Researcher: The target is an EVE domain-containing protein from Streptomycetaceae.

Target sequence: MRKRPGGEATAGWLLTCNPKTFDLESFRRSGRKLDSWRVSQLWGELATGDPFVLWLSGPRGGVVACGSLTGPARWEGTPNPAFWAEPPAPAHFVPLTVDRWLPTPLPARTIRAVPAFATATIVTMPGGRNPHRLSVTQWDHLTSMIDAID

Starting minibinder: MSDFTAEEVEELIEILDDYMDEFQRTSSQEAIAADDDEEYDAFEDKFNALERALFKLQALLHELRQ

Here is the predicted structure of the unmutated complex.
């Protein structure tokens, strides 16, 4: 468990994917491996080994993958530009490995129903900027739900 | 746009960051509560436009500080 100065410990990260912005379905069908993701905040706090989940945004969204970060965020040109609706400018990207793609998403509505998530920014600001923090309690609930799928 | 200083771009980023946080907090809950696909899509389109602007400003700031 990693702890930040002056705040709650961050046990894991949530990275959002808006399917209108990045065509995740086509990317997955292409056979390419997802090995980084764009972040717009907190890039100095992301560290190798930190666990993450990938969240598909929208009313039918939820957790679609989990994995771990493989390095610090770096400023670089956008990888896989054909899958972005508009090729984005260079940005911070955090390198990662996806350990598991869920066969069916863990629905956002299921996660929102867990009281521990009432304070999570993915609930209070659901279209929000990457990354979102998850506390130890939130992460424990989330991993239990993911493990129950398979 | 090429006339902006790094300090001006940094202030614009702060203003946009603050607005996006408030916009998300208020408008996303209204869109979810409406249970209306068109209203949710309008929220997403506006958020996506703001996010595109944020990434462009961050890239401009990076260039100005090279």
């Amino acid at each position: 468990m990693r702890k930040r100065p002056g705040g709650e410990a961050t046990a894991g990260w949530l990275l959002t994917c808006n399917p209108k912005t990045f065509d995740l379905e086509s990317f997955r069908r292409s056979g390419r491996k997802l090995d980084s993701w764009r972040v717009s905040q907190l890039w100095g706090e992301l560290a190798t080994g930190d666990p993450f989940v990938l969240w598909l945004s929208g009313p039918r969204g939820g957790v679609v993958a989990c994995g771990s970060l493989t390095g610090p965020a770096r400023w670089e040109g956008t990888p896989n530009p054909a899958f972005w609706a508009e090729p984005p400018a260079p940005a911070h990207f955090v390198p990662l490995t996806v350990d598991r793609w869920l066969p069916t998403p863990l629905p956002a509505r299921t996660i929102r129903a867990v009281p521990a998530f009432a304070t999570a920014t993915i609930v209070t600001m659901p279209g929000g900027r990457n990354p979102h923090r998850l506390s130890v309690t939130q992460w424990d609930h989330l991993t239990s739900m993911i493990d129950a799928i398979d | 746009m090429s006339d902006f200083t790094a300090e001006e771009v940094e202030e614009l980023i702060e203003i946009l960051d603050d607005y996006m946080d408030e916009f998300q907090r208020t408008s996303s809950q209204e869109a979810i509560a409406a249970d209306d696909d068109e209203e949710y899509d309008a929220f997403e389109d506006k958020f996506n436009a703001l996010e595109r602007a944020l990434f462009k400003l961050q890239a401009l700031l990076h260039e100005l500080r090279q």

Modeller: Every structure here is computed, and every effect on binding is an estimate that no experiment has checked.

Researcher: What does D17->E do in the binder's first helix?

Modeller: Predicted affinity rises sharply. D17 already forms a salt bridge with the target's R129, and glutamate keeps it while also packing against that arginine, probably thanks to its extra methylene. Further along the helix, the binder's Q24 gains a backbone hydrogen bond with target G127, and its R25 settles against target M125. This variant becomes the working design.

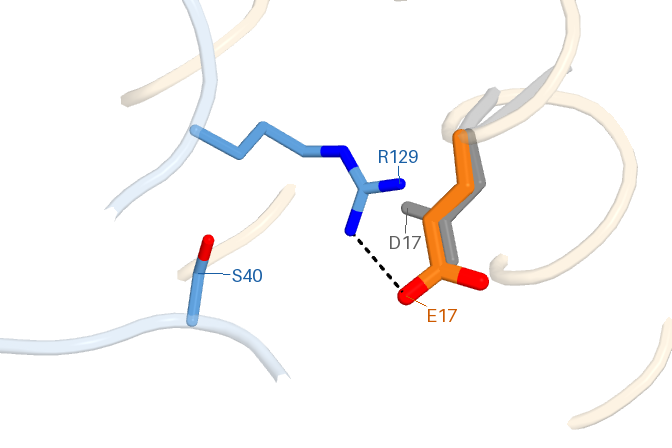
D17->E beside target S40 and R129, with the old side chain in gray, the new one in orange and target residues in blue. In every panel, a dashed line is a polar contact in that particular model; a bond that most other predictions lack is treated as absent in the text.

Researcher: And N48->E, in the second helix?

Modeller: The modelled interaction is about as strong as before. Position 48 trades a hydrogen bond with target N18 for one with T21. The binder's Y40 and E44 gain hydrogen bonds while its Q24 and R25 lose contacts, so the changes may cancel out. N48 stays.

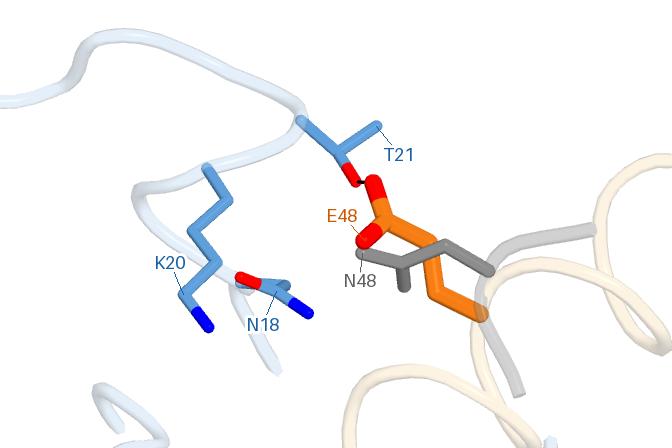
N48->E with target N18, K20 and T21.

Researcher: What about D21->Y/F47->I/R52->Y together?

Modeller: Predicted affinity hardly moves. Y21 still lies against target M125 but lacks aspartate's salt bridge to R129. I47 touches only G127 of the target's G127 and G128 pair, and Y52 rests on target E86 as arginine does. New packing by the binder's I32 and F43 may offset the losses, but the three effects cannot be separated. None is kept.

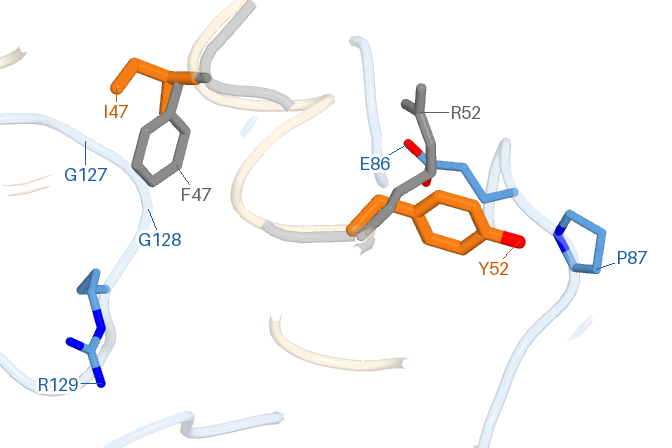
F47->I and R52->Y with target E86, G127, G128 and R129.

Researcher: How does I32->L/E51->W/H62->V fare?

Modeller: It is predicted to bind far more weakly, and no reliable placement emerges. In the working design, I32 and E51 only graze the target, whereas H62 stacks against target W75 and hydrogen-bonds to it. Valine cannot form that side-chain bond, and a tryptophan near target R38 might be too bulky, but no single mutation can be blamed. All three are dropped.

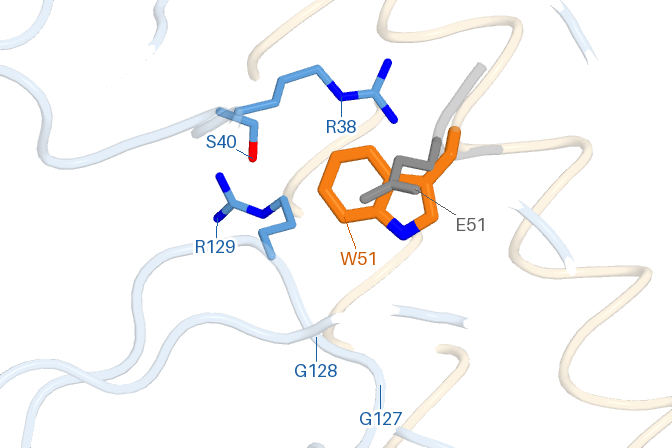
E51->W, laid onto the working design's pose, near target R38, S40 and G127 to R129.

Researcher: Suppose the only mutation is D21->M.

Modeller: The modelled interaction gets weaker. Methionine preserves the packing on target M125 but gives up the salt bridge with R129, and the binder's Q24 shifts its hydrogen bonds to other backbone groups. The missing charge is a plausible cause, provided something compensates for it in the earlier variant containing Y21. Aspartate remains.

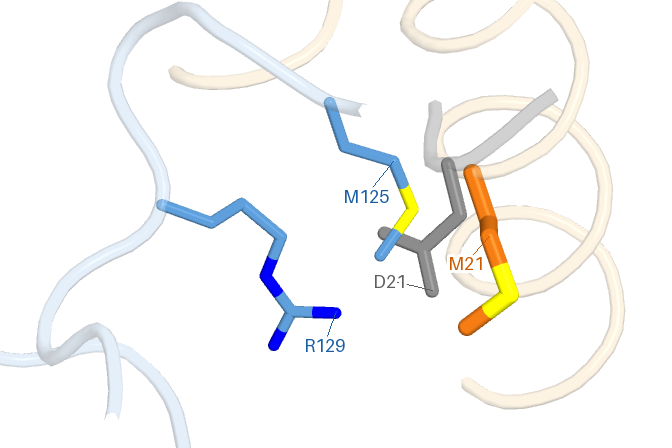
D21->M with target M125 and R129.

Researcher: What happens with R25->M/E51->D/F55->H?

Modeller: Predicted affinity falls steeply, and the complex has no dependable pose. In the working design, R25 leans on target M125, E51 brushes R38, and F55 fills a patch formed by target R38, V39, S40 and A91. A smaller, more polar histidine may suit that patch poorly, though the other mutations could also contribute. The variant is set aside.

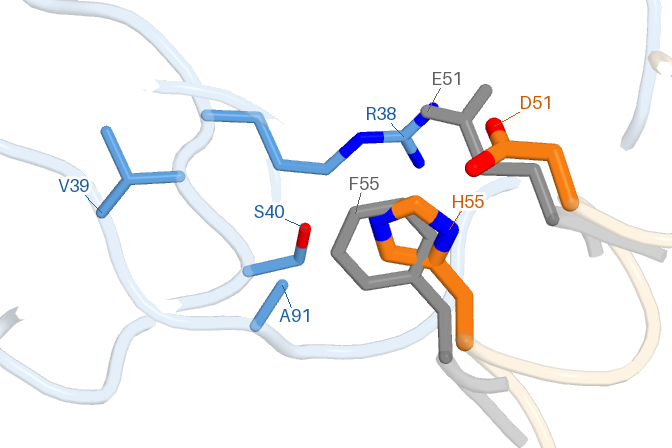
F55->H and E51->D with target R38, V39, S40 and A91.

Researcher: And D21->P?

Modeller: This variant is predicted to bind much more weakly, with its position on the target uncertain. Proline has no charge to pair with target R129 and no backbone NH to sustain the first helix. Distortion of that helix could explain why it fares worse than methionine. It is discarded.

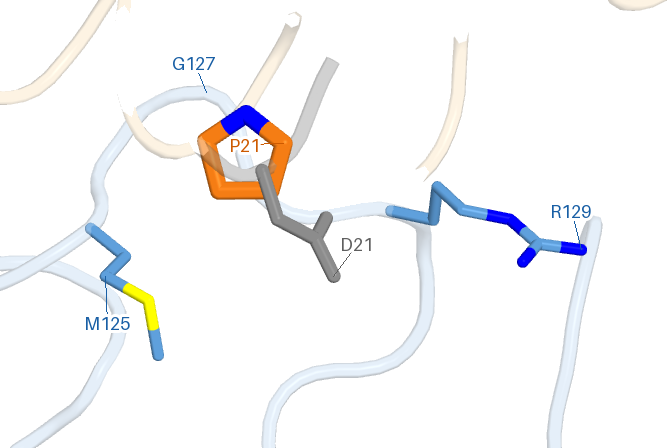
D21->P with target M125, G127 and R129.

Researcher: What does S28->L do, later in that helix?

Modeller: Predicted affinity falls. Serine and leucine both sit against target P126, so the added bulk brings no new partner. The contacts do not explain the drop, although space beside that proline may be tight. Serine is retained.

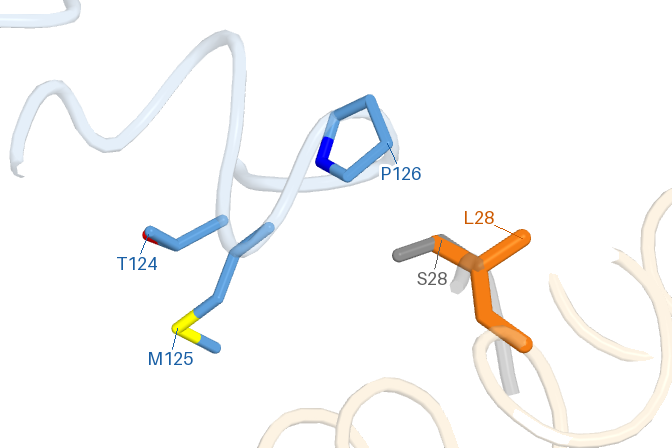
S28->L with target T124, M125 and P126.

Researcher: How about D37->M, early in the second helix?

Modeller: The modelled interaction is essentially unchanged. Methionine lies against target P59, which aspartate only skims, and the binder's Y40 gains a hydrogen bond to the backbone of target G58. The extra contact yields no clear advantage, so D37 stays.

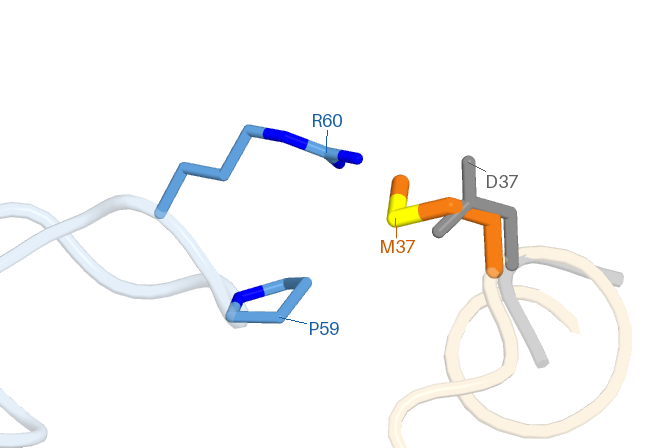
D37->M with target P59 and R60.

Researcher: What comes of F55->W by itself?

Modeller: The modelled interaction gets far weaker, leaving no trustworthy pose. Tryptophan is still aromatic, but its double ring is probably too large for the space phenylalanine occupies among target R38, V39, S40 and A91. The working design keeps F55.

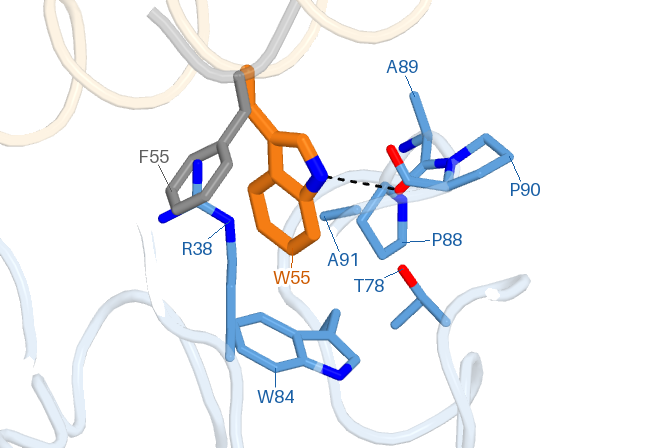
F55->W with target R38, W84, P90, A91 and nearby residues.

Researcher: Back in the first helix, what about Q24->T?

Modeller: The variant is predicted to bind more tightly. Glutamine hydrogen-bonds to the backbone of target G127 and G128, while threonine gives up both bonds and packs against M125 and G128. The binder's I32 now meets target P126, and its F47 reaches R129. A shorter side chain may let this target loop nestle closer, outweighing the lost bonds. T24 joins the working design.

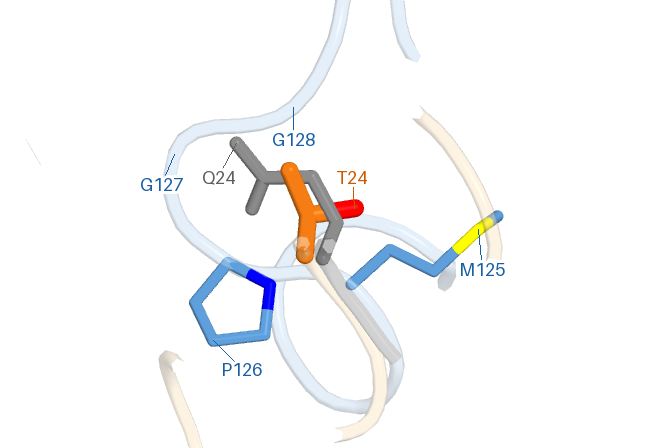
Q24->T with target M125, P126, G127 and G128.

Researcher: What if E17->D now restores the starting residue?

Modeller: Predicted affinity falls. Aspartate keeps both the salt bridge and the packing with target R129, but three other contacts disappear: binder T24 with G128, I32 with P126 and F47 with R129. Glutamate's length seems to let the charges pair while the rest of the binder stays well seated. E17 is kept.

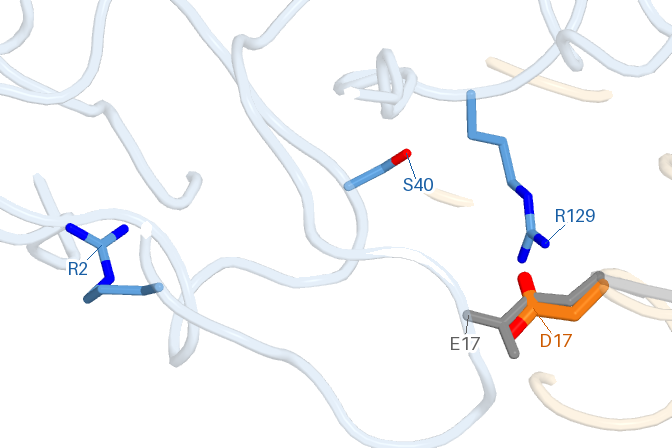
E17->D with target R2, S40 and R129.

Researcher: And F55->V?

Modeller: It is predicted to bind far more weakly. Valine touches only target R38, losing V39, S40 and A91, and the binder's I32 comes away from P126. Together with the tryptophan result, this suggests the patch needs a particular size and shape as well as hydrophobicity. Phenylalanine stays.

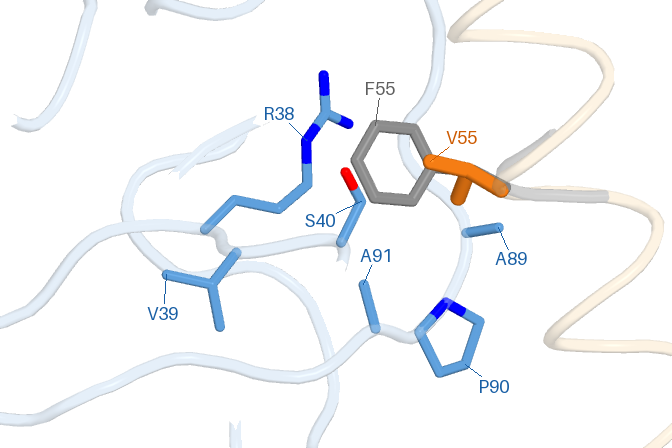
F55->V with target R38, V39, S40 and A91.

Researcher: What does the charge reversal E14->K do?

Modeller: Predicted affinity holds roughly level. Neither side chain makes a lasting contact with the target from this spot in the first helix, which probably explains why the charge matters so little. The mutation is not adopted.

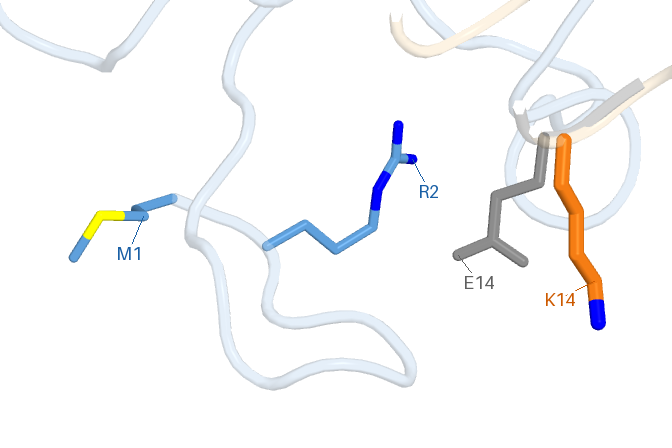
E14->K with target M1 and R2.

Researcher: How does E44->H do, in the second helix?

Modeller: The modelled interaction gets weaker. Glutamate forms a salt bridge with target K20, whereas histidine makes only glancing contact with N18, S57 and G58. It appears to surrender the charge pair without offering anything firm in exchange. The working design is unchanged.

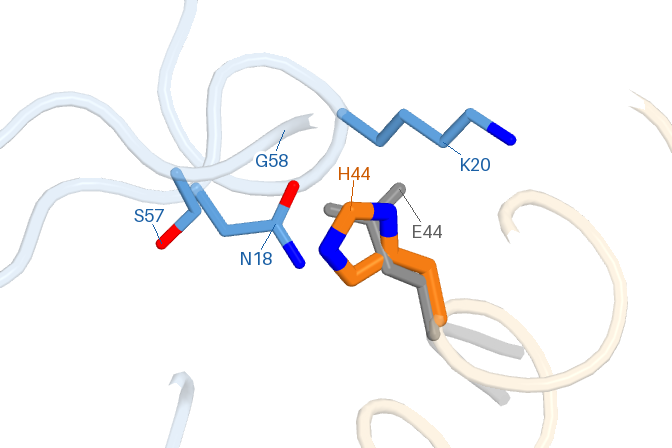
E44->H with target N18, K20, S57 and G58.

Researcher: What about T24->A/S28->G/E44->L?

Modeller: Predicted affinity rises. A24 keeps the contact with target M125 but not G128, and G28 is almost clear of P126. L44 packs against target S57 in place of the salt bridge to K20, and the binder's D41 loses its bridge to that lysine too. Meanwhile, binder Q29 trades a backbone hydrogen bond with target V123 for packing on T124 and P126, and D37 settles on P59.

Smaller residues at 24 and 28 may allow a closer approach, and leucine may supply packing that histidine does not, but no mutation can take the credit alone. All three enter the working design.

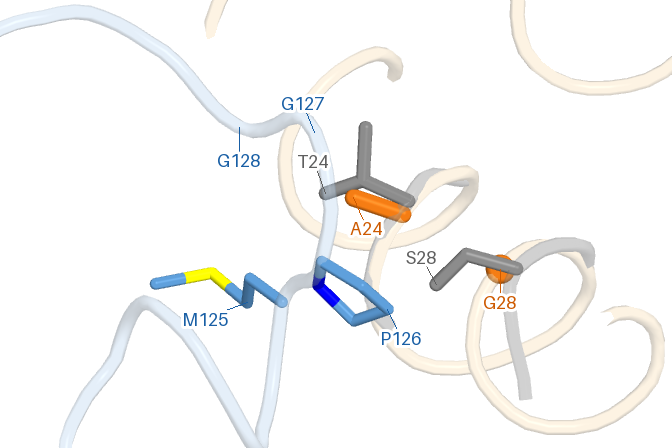
T24->A and S28->G with target M125, P126, G127 and G128.

Researcher: And D41->N?

Modeller: The modelled interaction stays much the same. Both side chains rest against target P59, and with the bridge to K20 already gone, the charge seems to matter little. D41 remains.

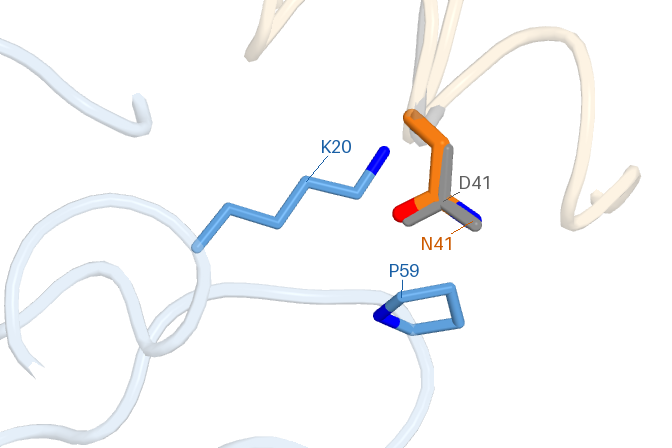
D41->N with target K20 and P59.

Researcher: Which design is best overall?

Modeller: The working design, which differs from the start by D17->E/Q24->A/S28->G/E44->L. It is predicted to bind far more tightly than the starting binder, and its interface is modelled with confidence.

Final sequence: MSDFTAEEVEELIEILEDYMDEFARTSGQEAIAADDDEEYDAFLDKFNALERALFKLQALLHELRQ

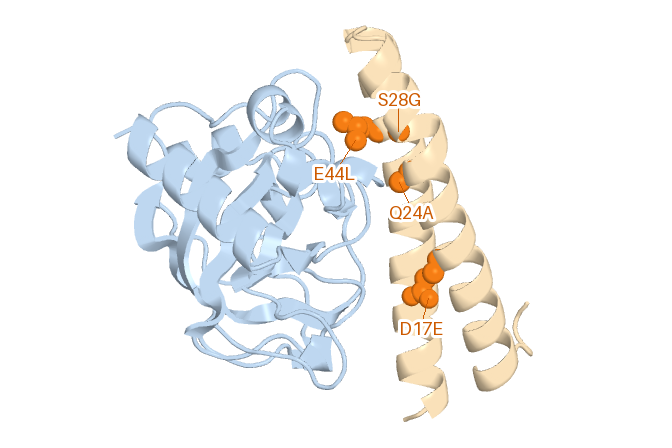
The final complex, with the target in pale blue, the binder in pale orange and side chains that differ from the start as orange spheres.

Researcher: So what does this target want from a binder?

Modeller: Along the target's M125 to R129 loop, the predictions favor acidic binder residues at 17 and 21 to pair with R129, with glutamate preferred at 17. They also favor small residues at 24 and 28, although alanine and glycine appear only in combination. Binder M20, R25, Q29, I32, F43 and F47 pack around the same loop.

On the second helix, the clearest preference is phenylalanine at 55, against target R38, V39, S40 and A91. Beyond it, binder Q58 meets target S40 and W43, while A59 and H62 lie on W75, though none of these three is changed alone. Binder D45 and R52 pair with target K20 and E86. Leucine at 44 is compatible with giving up a salt bridge, and positions 14, 37, 41 and 48 tolerate the substitutions tried.

The predictions argue against proline or methionine at 21, leucine at 28, histidine at 44, and either tryptophan or valine at 55. Overall, they favor keeping the charge pairs with target R129 and matching side-chain size to the space available.